Researcher: A tryptophan on one helix of the target lies within reach of both antibody chains. The target is a NIPSNAP domain-containing protein from Mesorhizobium, and the binder is an Fv, numbered sequentially along each chain.

Target: MIYELRHYVPIEGMKDKMRERFARDSLPLFRKTGIKLMDFWETPDTGEIWYVVEWPSEEAVKKGWEDFVQTPEWKEIAARTEQDGPLSTSRGIVLKRPDFVKSEWPMPLHVPDHQ

Starting design: VH: EVQLVESGGGLVQPGGSLRLSCAASGFKFPSEEMNWVRQAPGKGLEWVGEIQPKVHSSTTHYAESVKGRFTISRDDSKNSLYLQMNSLKTEDTAVYYCARIHGPLMDLTSPARKDQPWGQGTTVTVSS VL: DIVMTQTPLSLSVTPGQPASISCKSSQSVKDNEWFDFLNWVLQKPGQSPQRLIYEASKRASGVPDRFSGSGSGTDFTLKISRVEAEDVGVYYCMQTLELVTFGQGTKLEIK

Structure prediction before any mutation:
Amino acid sequence: MIYELRHYVPIEGMKDKMRERFARDSLPLFRKTGIKLMDFWETPDTGEIWYVVEWPSEEAVKKGWEDFVQTPEWKEIAARTEQDGPLSTSRGIVLKRPDFVKSEWPMPLHVPDHQ
Amino acid sequence: EVQLVESGGGLVQPGGSLRLSCAASGFKFPSEEMNWVRQAPGKGLEWVGEIQPKVHSSTTHYAESVKGRFTISRDDSKNSLYLQMNSLKTEDTAVYYCARIHGPLMDLTSPARKDQPWGQGTTVTVSS
Amino acid sequence: DIVMTQTPLSLSVTPGQPASISCKSSQSVKDNEWFDFLNWVLQKPGQSPQRLIYEASKRASGVPDRFSGSGSGTDFTLKISRVEAEDVGVYYCMQTLELVTFGQGTKLEIK
């Protein structure tokens, strides 16, 4: 299994828009498109977002995100929410569990259906 | 329409100073990393430096060839990028472009990642 | 510093024939991301540079599909399936992982 740690930093003035898009649009769509979200956090003072996705391979990371951005749902969401530019900067880091760590990741995060 | 328009080029003597400007329109300039790139006559493209958005403290980085002599700044209220060039040398003679170039901080799910415009350039000539 | 090396530095091509340009980086431009921070830029005569390819293989808006990029890590290729007269100019590879560096450029001319 491969893991991806993602970090999002809101653009100035976009913190609430970024939070709301994750809560109302992105997380439900991750569930619908099979992006396996393991955990999700925000930094208390800056509103930065951190989350982990589980992937079967490194090749699956690229394909998974490419498929996600091509969905009609995401295209509509991005067009609506980014009329005034991107909401955040972001970076992902691909990770593997080293052999000396035997614990398995907890169950995937439960994401409610579209709210 | 996305546009980047440079200005402020001209003829200057070695050791002199010049300030270039880049006016941005058609995109959210305050949210974007901006770059200066130059091209000496008959030569290839050379990166000059970058300035990050305010959310990343407007951090600047420079090519070694200009470090300590050039300063990049931005005025987000005017959608403007600046290049202050001091202690100019004849090898600084070039066409200077401003550009939106996306690095590792770009949100890869954003449609904006597809659009990385360059300006038309402004010519700086450093000669006696 | 990541050094970008292009080959060839000059190409002369009969219209309708394919062209291929190689770019090698001194270190990986992938850095634990799921894509390569590798771009191809065209500067036509008398014009400012314009981006053709981003993320090694994706065409920028308005770029004809006769342009294709491939490769990963340190070795990249730009292909033009059938060269047209408007394709003349200088092609640069550009990495954006660690600051920005350009290849030397490849001048493409019509024979």
């Amino acid at each position: 299994m491969i893991y991806e740690l993602r970090h999002y930093v809101p653009i100035e003035g976009m913190k609430d828009k970024m939070r709301e898009r994750f809560a109302r649009d992105s997380l439900p769509l991750f569930r619908k498109t099979g992006i396996k979200l393991m955990d999700f956090w925000e930094t208390p003072d800056t509103g930065e977002i951190w989350y982990v996705v589980e992937w079967p391979s490194e090749e699956a990371v690229k394909k998974g995100w490419e498929d996600f951005v091509q969905t009609p749902e995401w295209k509509e969401i991005a067009a609506r929410t980014e009329q005034d530019g991107p909401l955040s900067t972001s970076r992902g880091i691909v990770l593997k569990r080293p052999d000396f760590v035997k614990s398995e990741w907890p169950m995937p995060l439960h994401v409610p259906d579209h709210q | 329409e996305v546009q980047l328009v440079e200005s402020g080029g001209g003829l200057v003597q070695p050791g002199g100073s010049l300030r270039l400007s880049c006016a941005a329109s058609g995109f959210k300039f305050p949210s974007e990393e901006m770059n200066w790139v130059r091209q000496a006559p008959g030569k290839g493209l050379e990166w000059v430096g970058e300035i990050q958005p305010k959310v990343h403290s407007s951090t600047t980085h420079y090519a070694e060839s200009v470090k300590g002599r050039f300063t990049i700044s931005r005025d987000d209220s005017k959608n403007s990028l600046y290049l202050q060039m001091n202690s100019l040398k004849t090898e600084d003679t070039a066409v200077y472009y401003c550009a939106r170039i996306h690095g590792p901080l770009m949100d890869l799910t954003s449609p904006a990642r597809k659009d990385q415009p360059w300006g038309q350039g402004t010519t700086v000539t450093v000669s006696s | 510093d990541i050094v970008m090396t292009q080959t060839p530095l000059s190409l002369s091509v009969t219209p309708g024939q394919p062209a291929s340009i190689s770019c090698k980086s001194s270190q990986s431009v992938k850095d634990n991301e799921w894509f390569d921070f590798l771009n191809w830029v065209l500067q036509k005569p008398g014009q400012s540079p314009q981006r053709l390819i981003y993320e090694a293989s994706k065409r920028a808006s308005g770029v004809p599909d006769r342009f294709s990029g491939s490769g990963s890590g340190t070795d990249f290729t730009l292909k033009i399936s059938r060269v047209e007269a408007e394709d003349v100019g200088v092609y640069y590879c550009m990495q954006t992982l660690e600051l920005v560096t350009f290849g030397q450029g490849t001048k493409l001319e019509i024979k």

Modeller: All structures and binding outcomes here are computed, and none rests on measurement.

Researcher: What does the first step, heavy M106Q in CDR-H3, do?

Modeller: Computed binding goes down sharply. Methionine only grazes target S90, yet the glutamine variant cannot be placed reliably. That slight contact doesn't explain the loss.

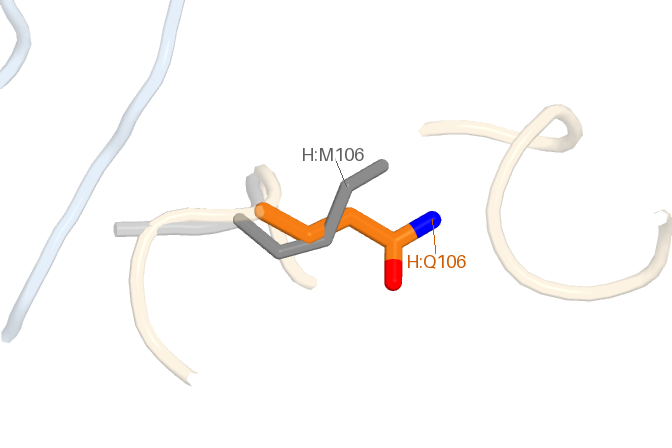
Heavy M106Q, with the old side chain gray and the new orange; target residues, blue in close-ups, are too distant to appear here. Each close-up shows one of several predicted models, with close polar atoms joined by dashes; the discussion ignores those that don't recur across predictions.

Researcher: And heavy H56L, in CDR-H2?

Modeller: A large predicted loss, with no dependable binding arrangement. Histidine rests against target V9 and hydrogen-bonds to T89. Leucine's side chain cannot make that bond, which may contribute.

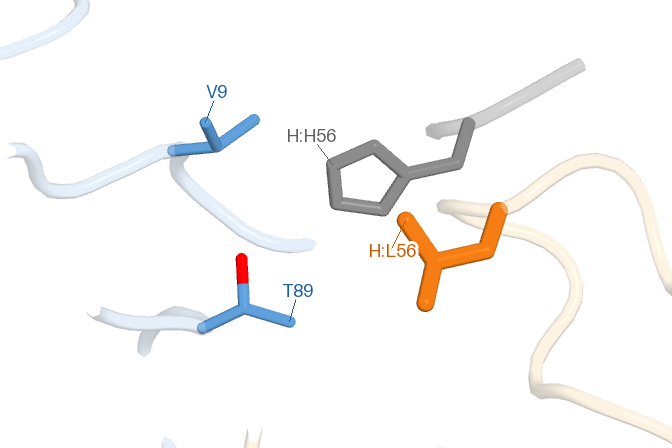
Heavy H56L beside target V9 and T89.

Researcher: What about heavy P104E in CDR-H3?

Modeller: It is computed to be very unfavorable. Proline just brushes target S90 and R91, and with glutamate the complex becomes uncertain. Proline's rigid ring may help shape the loop.

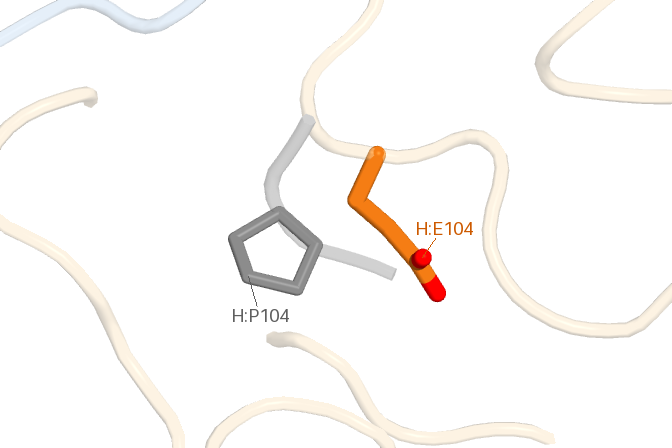
Heavy P104E, overlaid on the earlier design's pose.

Researcher: How does heavy E32F in CDR-H1 fare?

Modeller: Computed binding goes up, so this becomes the parent, the design that subsequent changes build on. Glutamate hardly reaches target P86, whereas phenylalanine packs against it, plausibly because aromatic rings suit proline's nonpolar surface. Heavy S31 also gains P86 and light F35 meets target K62, while heavy K28 leaves target G85.

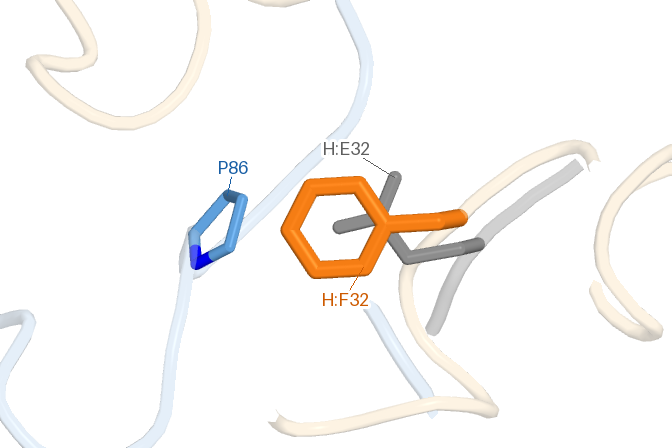
Heavy E32F beside target P86.

Researcher: Back in CDR-H3, what of heavy P111W?

Modeller: The predicted loss is large. Proline sits against A78 on a target helix, and the tryptophan variant finds no trustworthy fit. Added bulk and lost backbone restraint could both matter.

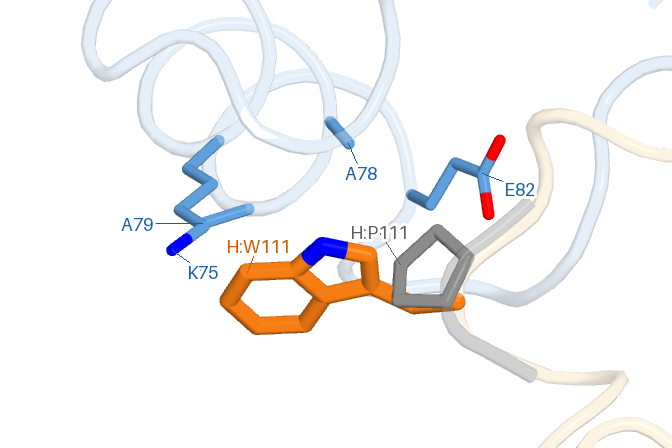
Heavy P111W with target K75, A78, A79 and E82.

Researcher: And heavy S31D in CDR-H1?

Modeller: Computed binding goes down. Serine contacts target I11 and P86, but aspartate keeps only I11. A charge may be poorly suited to these nonpolar neighbours.

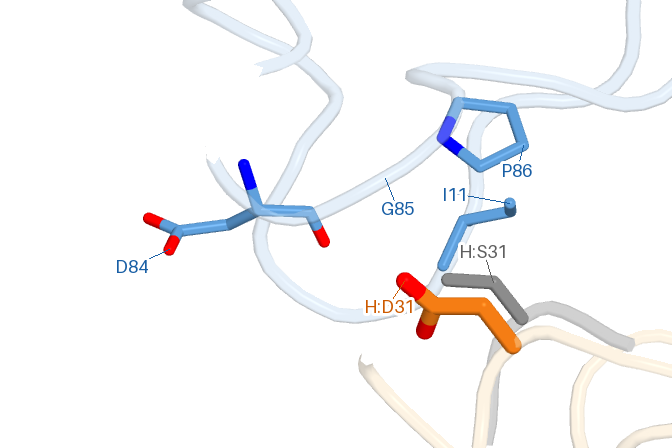
Heavy S31D with target I11, D84, G85 and P86.

Researcher: What happens with heavy H56F?

Modeller: That is computed to be unfavorable. Phenylalanine preserves packing with target V9 and T89 but loses the T89 hydrogen bond. Heavy V55 also loses target V9 and I11, and heavy S31 loses P86. Together with leucine, this suggests histidine's polar ring matters.

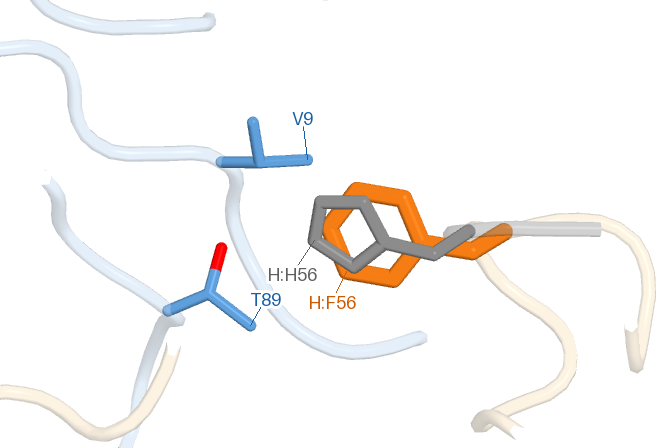
Heavy H56F beside target V9 and T89.

Researcher: How about heavy T109E in CDR-H3?

Modeller: It gives a predicted loss. Threonine nestles among target W65, F68, V69 and W74. Glutamate keeps W74, including a hydrogen bond from its backbone, and bonds to Y8, but gives up the others. Heavy D107 trades its salt bridge with target R21 for contacts with S88 and T89. This hydrophobic pocket probably disfavors a carboxylate.

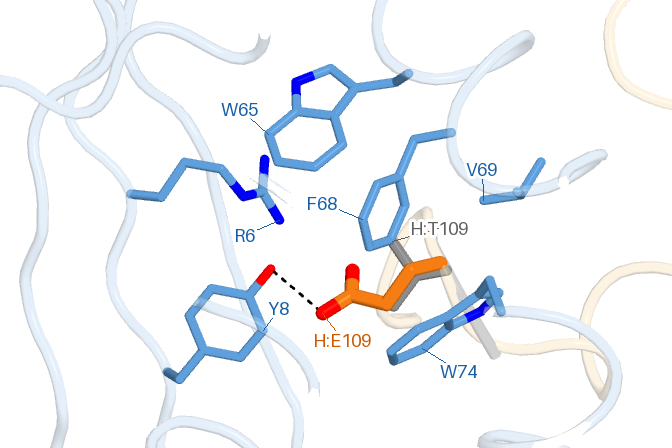
Heavy T109E among target Y8, W65, F68, V69 and W74.

Researcher: And next door, heavy L108Y?

Modeller: Computed binding is essentially unchanged, and the parent keeps leucine. Both side chains lie against target R6 and W65. Tyrosine adds hydrogen bonds to them, but the bridge from heavy D107 to target R21 disappears, perhaps cancelling the benefit.

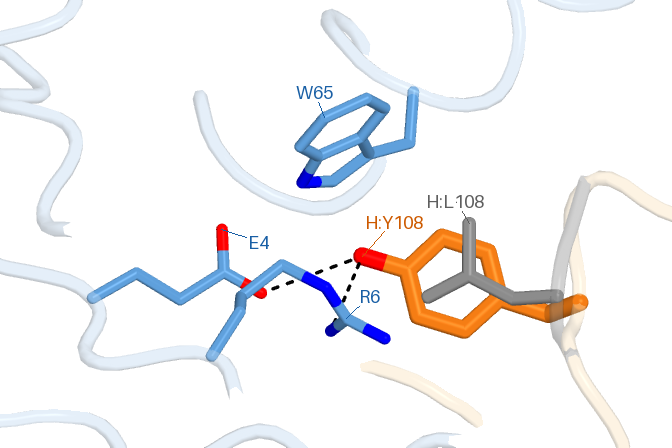
Heavy L108Y with target E4, R6 and W65.

Researcher: What does heavy S31Y do?

Modeller: Computed binding goes down. Tyrosine keeps target I11 and reaches M14 and G85, but loses P86, while heavy V55 loses I11. As with aspartate, a larger side chain seems to fit less well than serine.

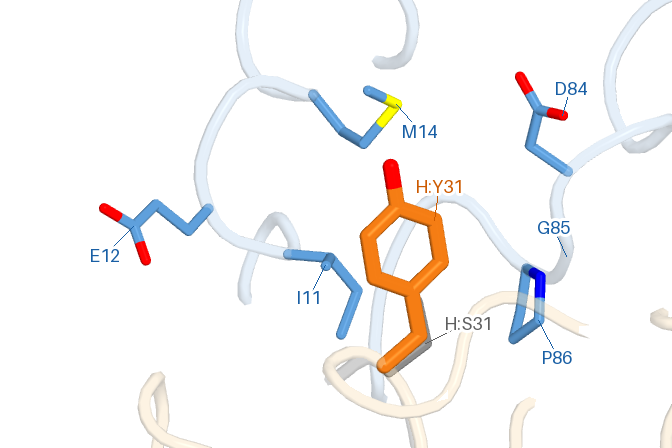
Heavy S31Y near target I11, M14, G85 and P86.

Researcher: What about heavy S110R in CDR-H3?

Modeller: This step is computed to be strongly unfavorable. Serine hydrogen-bonds to target E82. Arginine could in principle pair with that acid, yet no convincing complex emerges, possibly because it is too long.

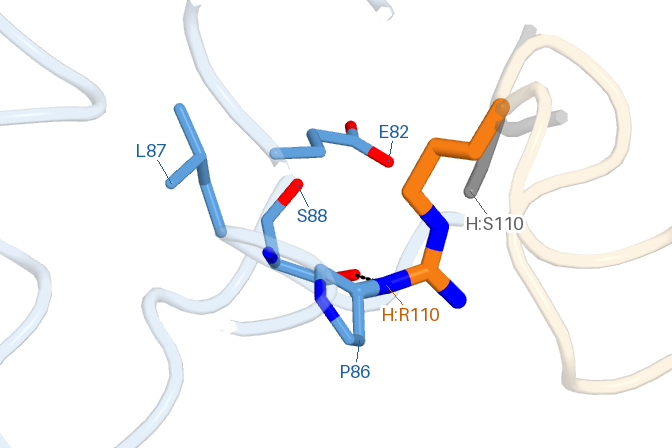
Heavy S110R with target E82, P86, L87 and S88.

Researcher: And heavy P111N?

Modeller: A predicted loss. Asparagine exchanges proline's packing against target A78 for a backbone hydrogen bond to E82, and heavy T109 loses target W65. Both replacements here suggest that proline helps seat the loop.

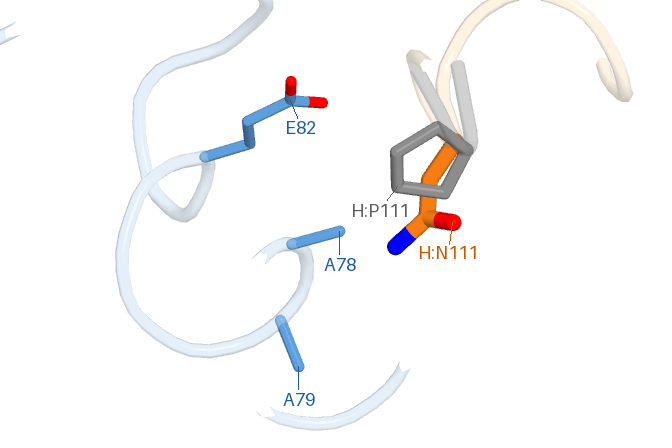
Heavy P111N with target A78, A79 and E82.

Researcher: How does light N32D in CDR-L1 fare?

Modeller: It is computed to be favorable and joins heavy E32F in the parent. Asparagine's hydrogen bond to the target G92 backbone is lost, and aspartate only skims G92, I93 and V94. The gain may arise elsewhere: heavy D107 bonds to target S90, light E33 meets target V61, and light W34 meets target E59.

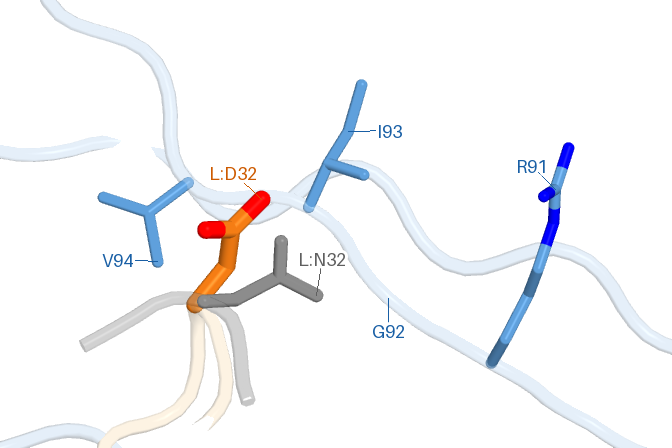
Light N32D beside target R91, G92, I93 and V94.

Researcher: What happens with heavy T109Y?

Modeller: Computed binding goes down steeply, leaving no reliable placement. The pocket of target W65, F68, V69 and W74 is rich in aromatics but apparently lacks room for another. Like glutamate, tyrosine is larger than threonine.

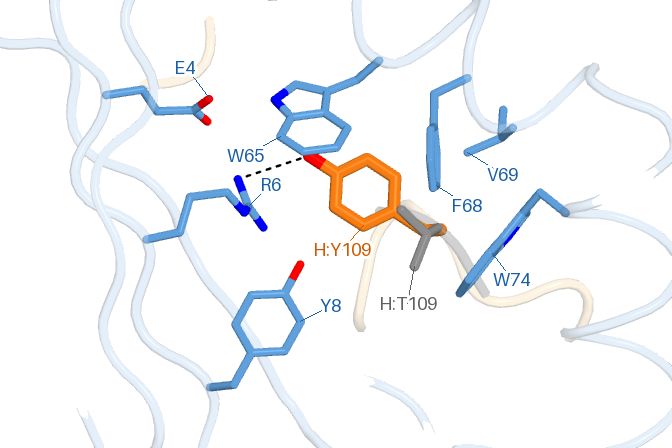
Heavy T109Y among target residues including W65, F68, V69 and W74.

Researcher: And light W34G in CDR-L1?

Modeller: A predicted gain, and the change is kept. This tryptophan starts out against target V61, K62 and W65, but in the parent it lies against E58 and E59, hydrogen-bonding to E58. Glycine merely grazes K62. Heavy S31 gains a hydrogen bond to the target P86 backbone, while light E33 loses one to G92. These contacts don't clearly explain the gain, though glycine may let the loop settle more easily.

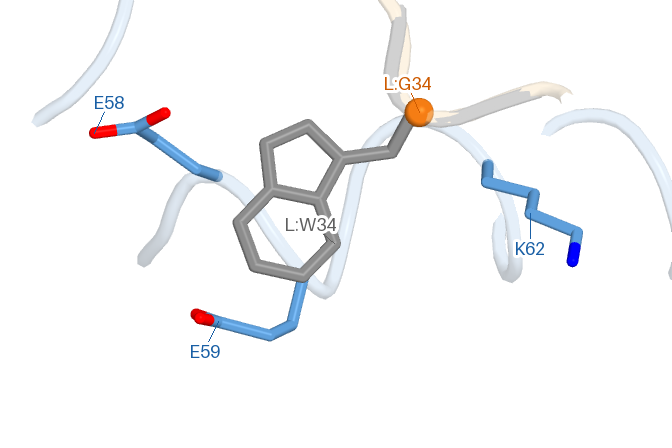
Light W34G with target E58, E59 and K62.

Researcher: Which design comes out best overall?

Modeller: The one carrying heavy E32F, light N32D and light W34G, with a large predicted gain over the start and a confidently modelled interface.

Its sequence: VH: EVQLVESGGGLVQPGGSLRLSCAASGFKFPSFEMNWVRQAPGKGLEWVGEIQPKVHSSTTHYAESVKGRFTISRDDSKNSLYLQMNSLKTEDTAVYYCARIHGPLMDLTSPARKDQPWGQGTTVTVSS VL: DIVMTQTPLSLSVTPGQPASISCKSSQSVKDDEGFDFLNWVLQKPGQSPQRLIYEASKRASGVPDRFSGSGSGTDFTLKISRVEAEDVGVYYCMQTLELVTFGQGTKLEIK

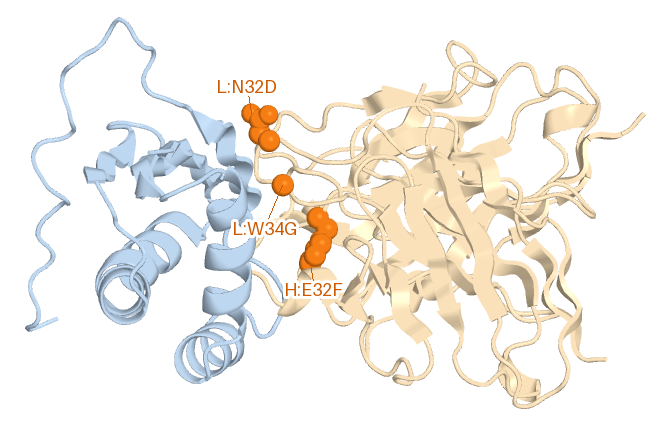
The whole final complex, with the target pale blue, the binder pale orange and the side chains that differ from the start as orange spheres.

Researcher: So what does this target want from a binder?

Modeller: The predictions favor a closely fitted CDR-H3: compact heavy T109 in the pocket between target W65 and W74, small polar heavy S110 at target E82, and heavy P111 against target A78, with heavy P104 and M106 retained. Heavy 108 accepts leucine or tyrosine. Heavy L105 pairs its backbone with target S90, and heavy D107, heavy K54 and light K58 form salt bridges with target R21, E12 and E66 respectively, though no step changes those residues.

Around that core, they favor aromatic heavy F32 against target P86, small heavy S31 beside it, and hydrogen-bonding heavy H56 at target T89, along with aspartate at light 32 and glycine at light 34. They disfavor bulk or charge at heavy 31, 109 and 110, purely nonpolar side chains at heavy 56, and replacing either of those CDR-H3 prolines.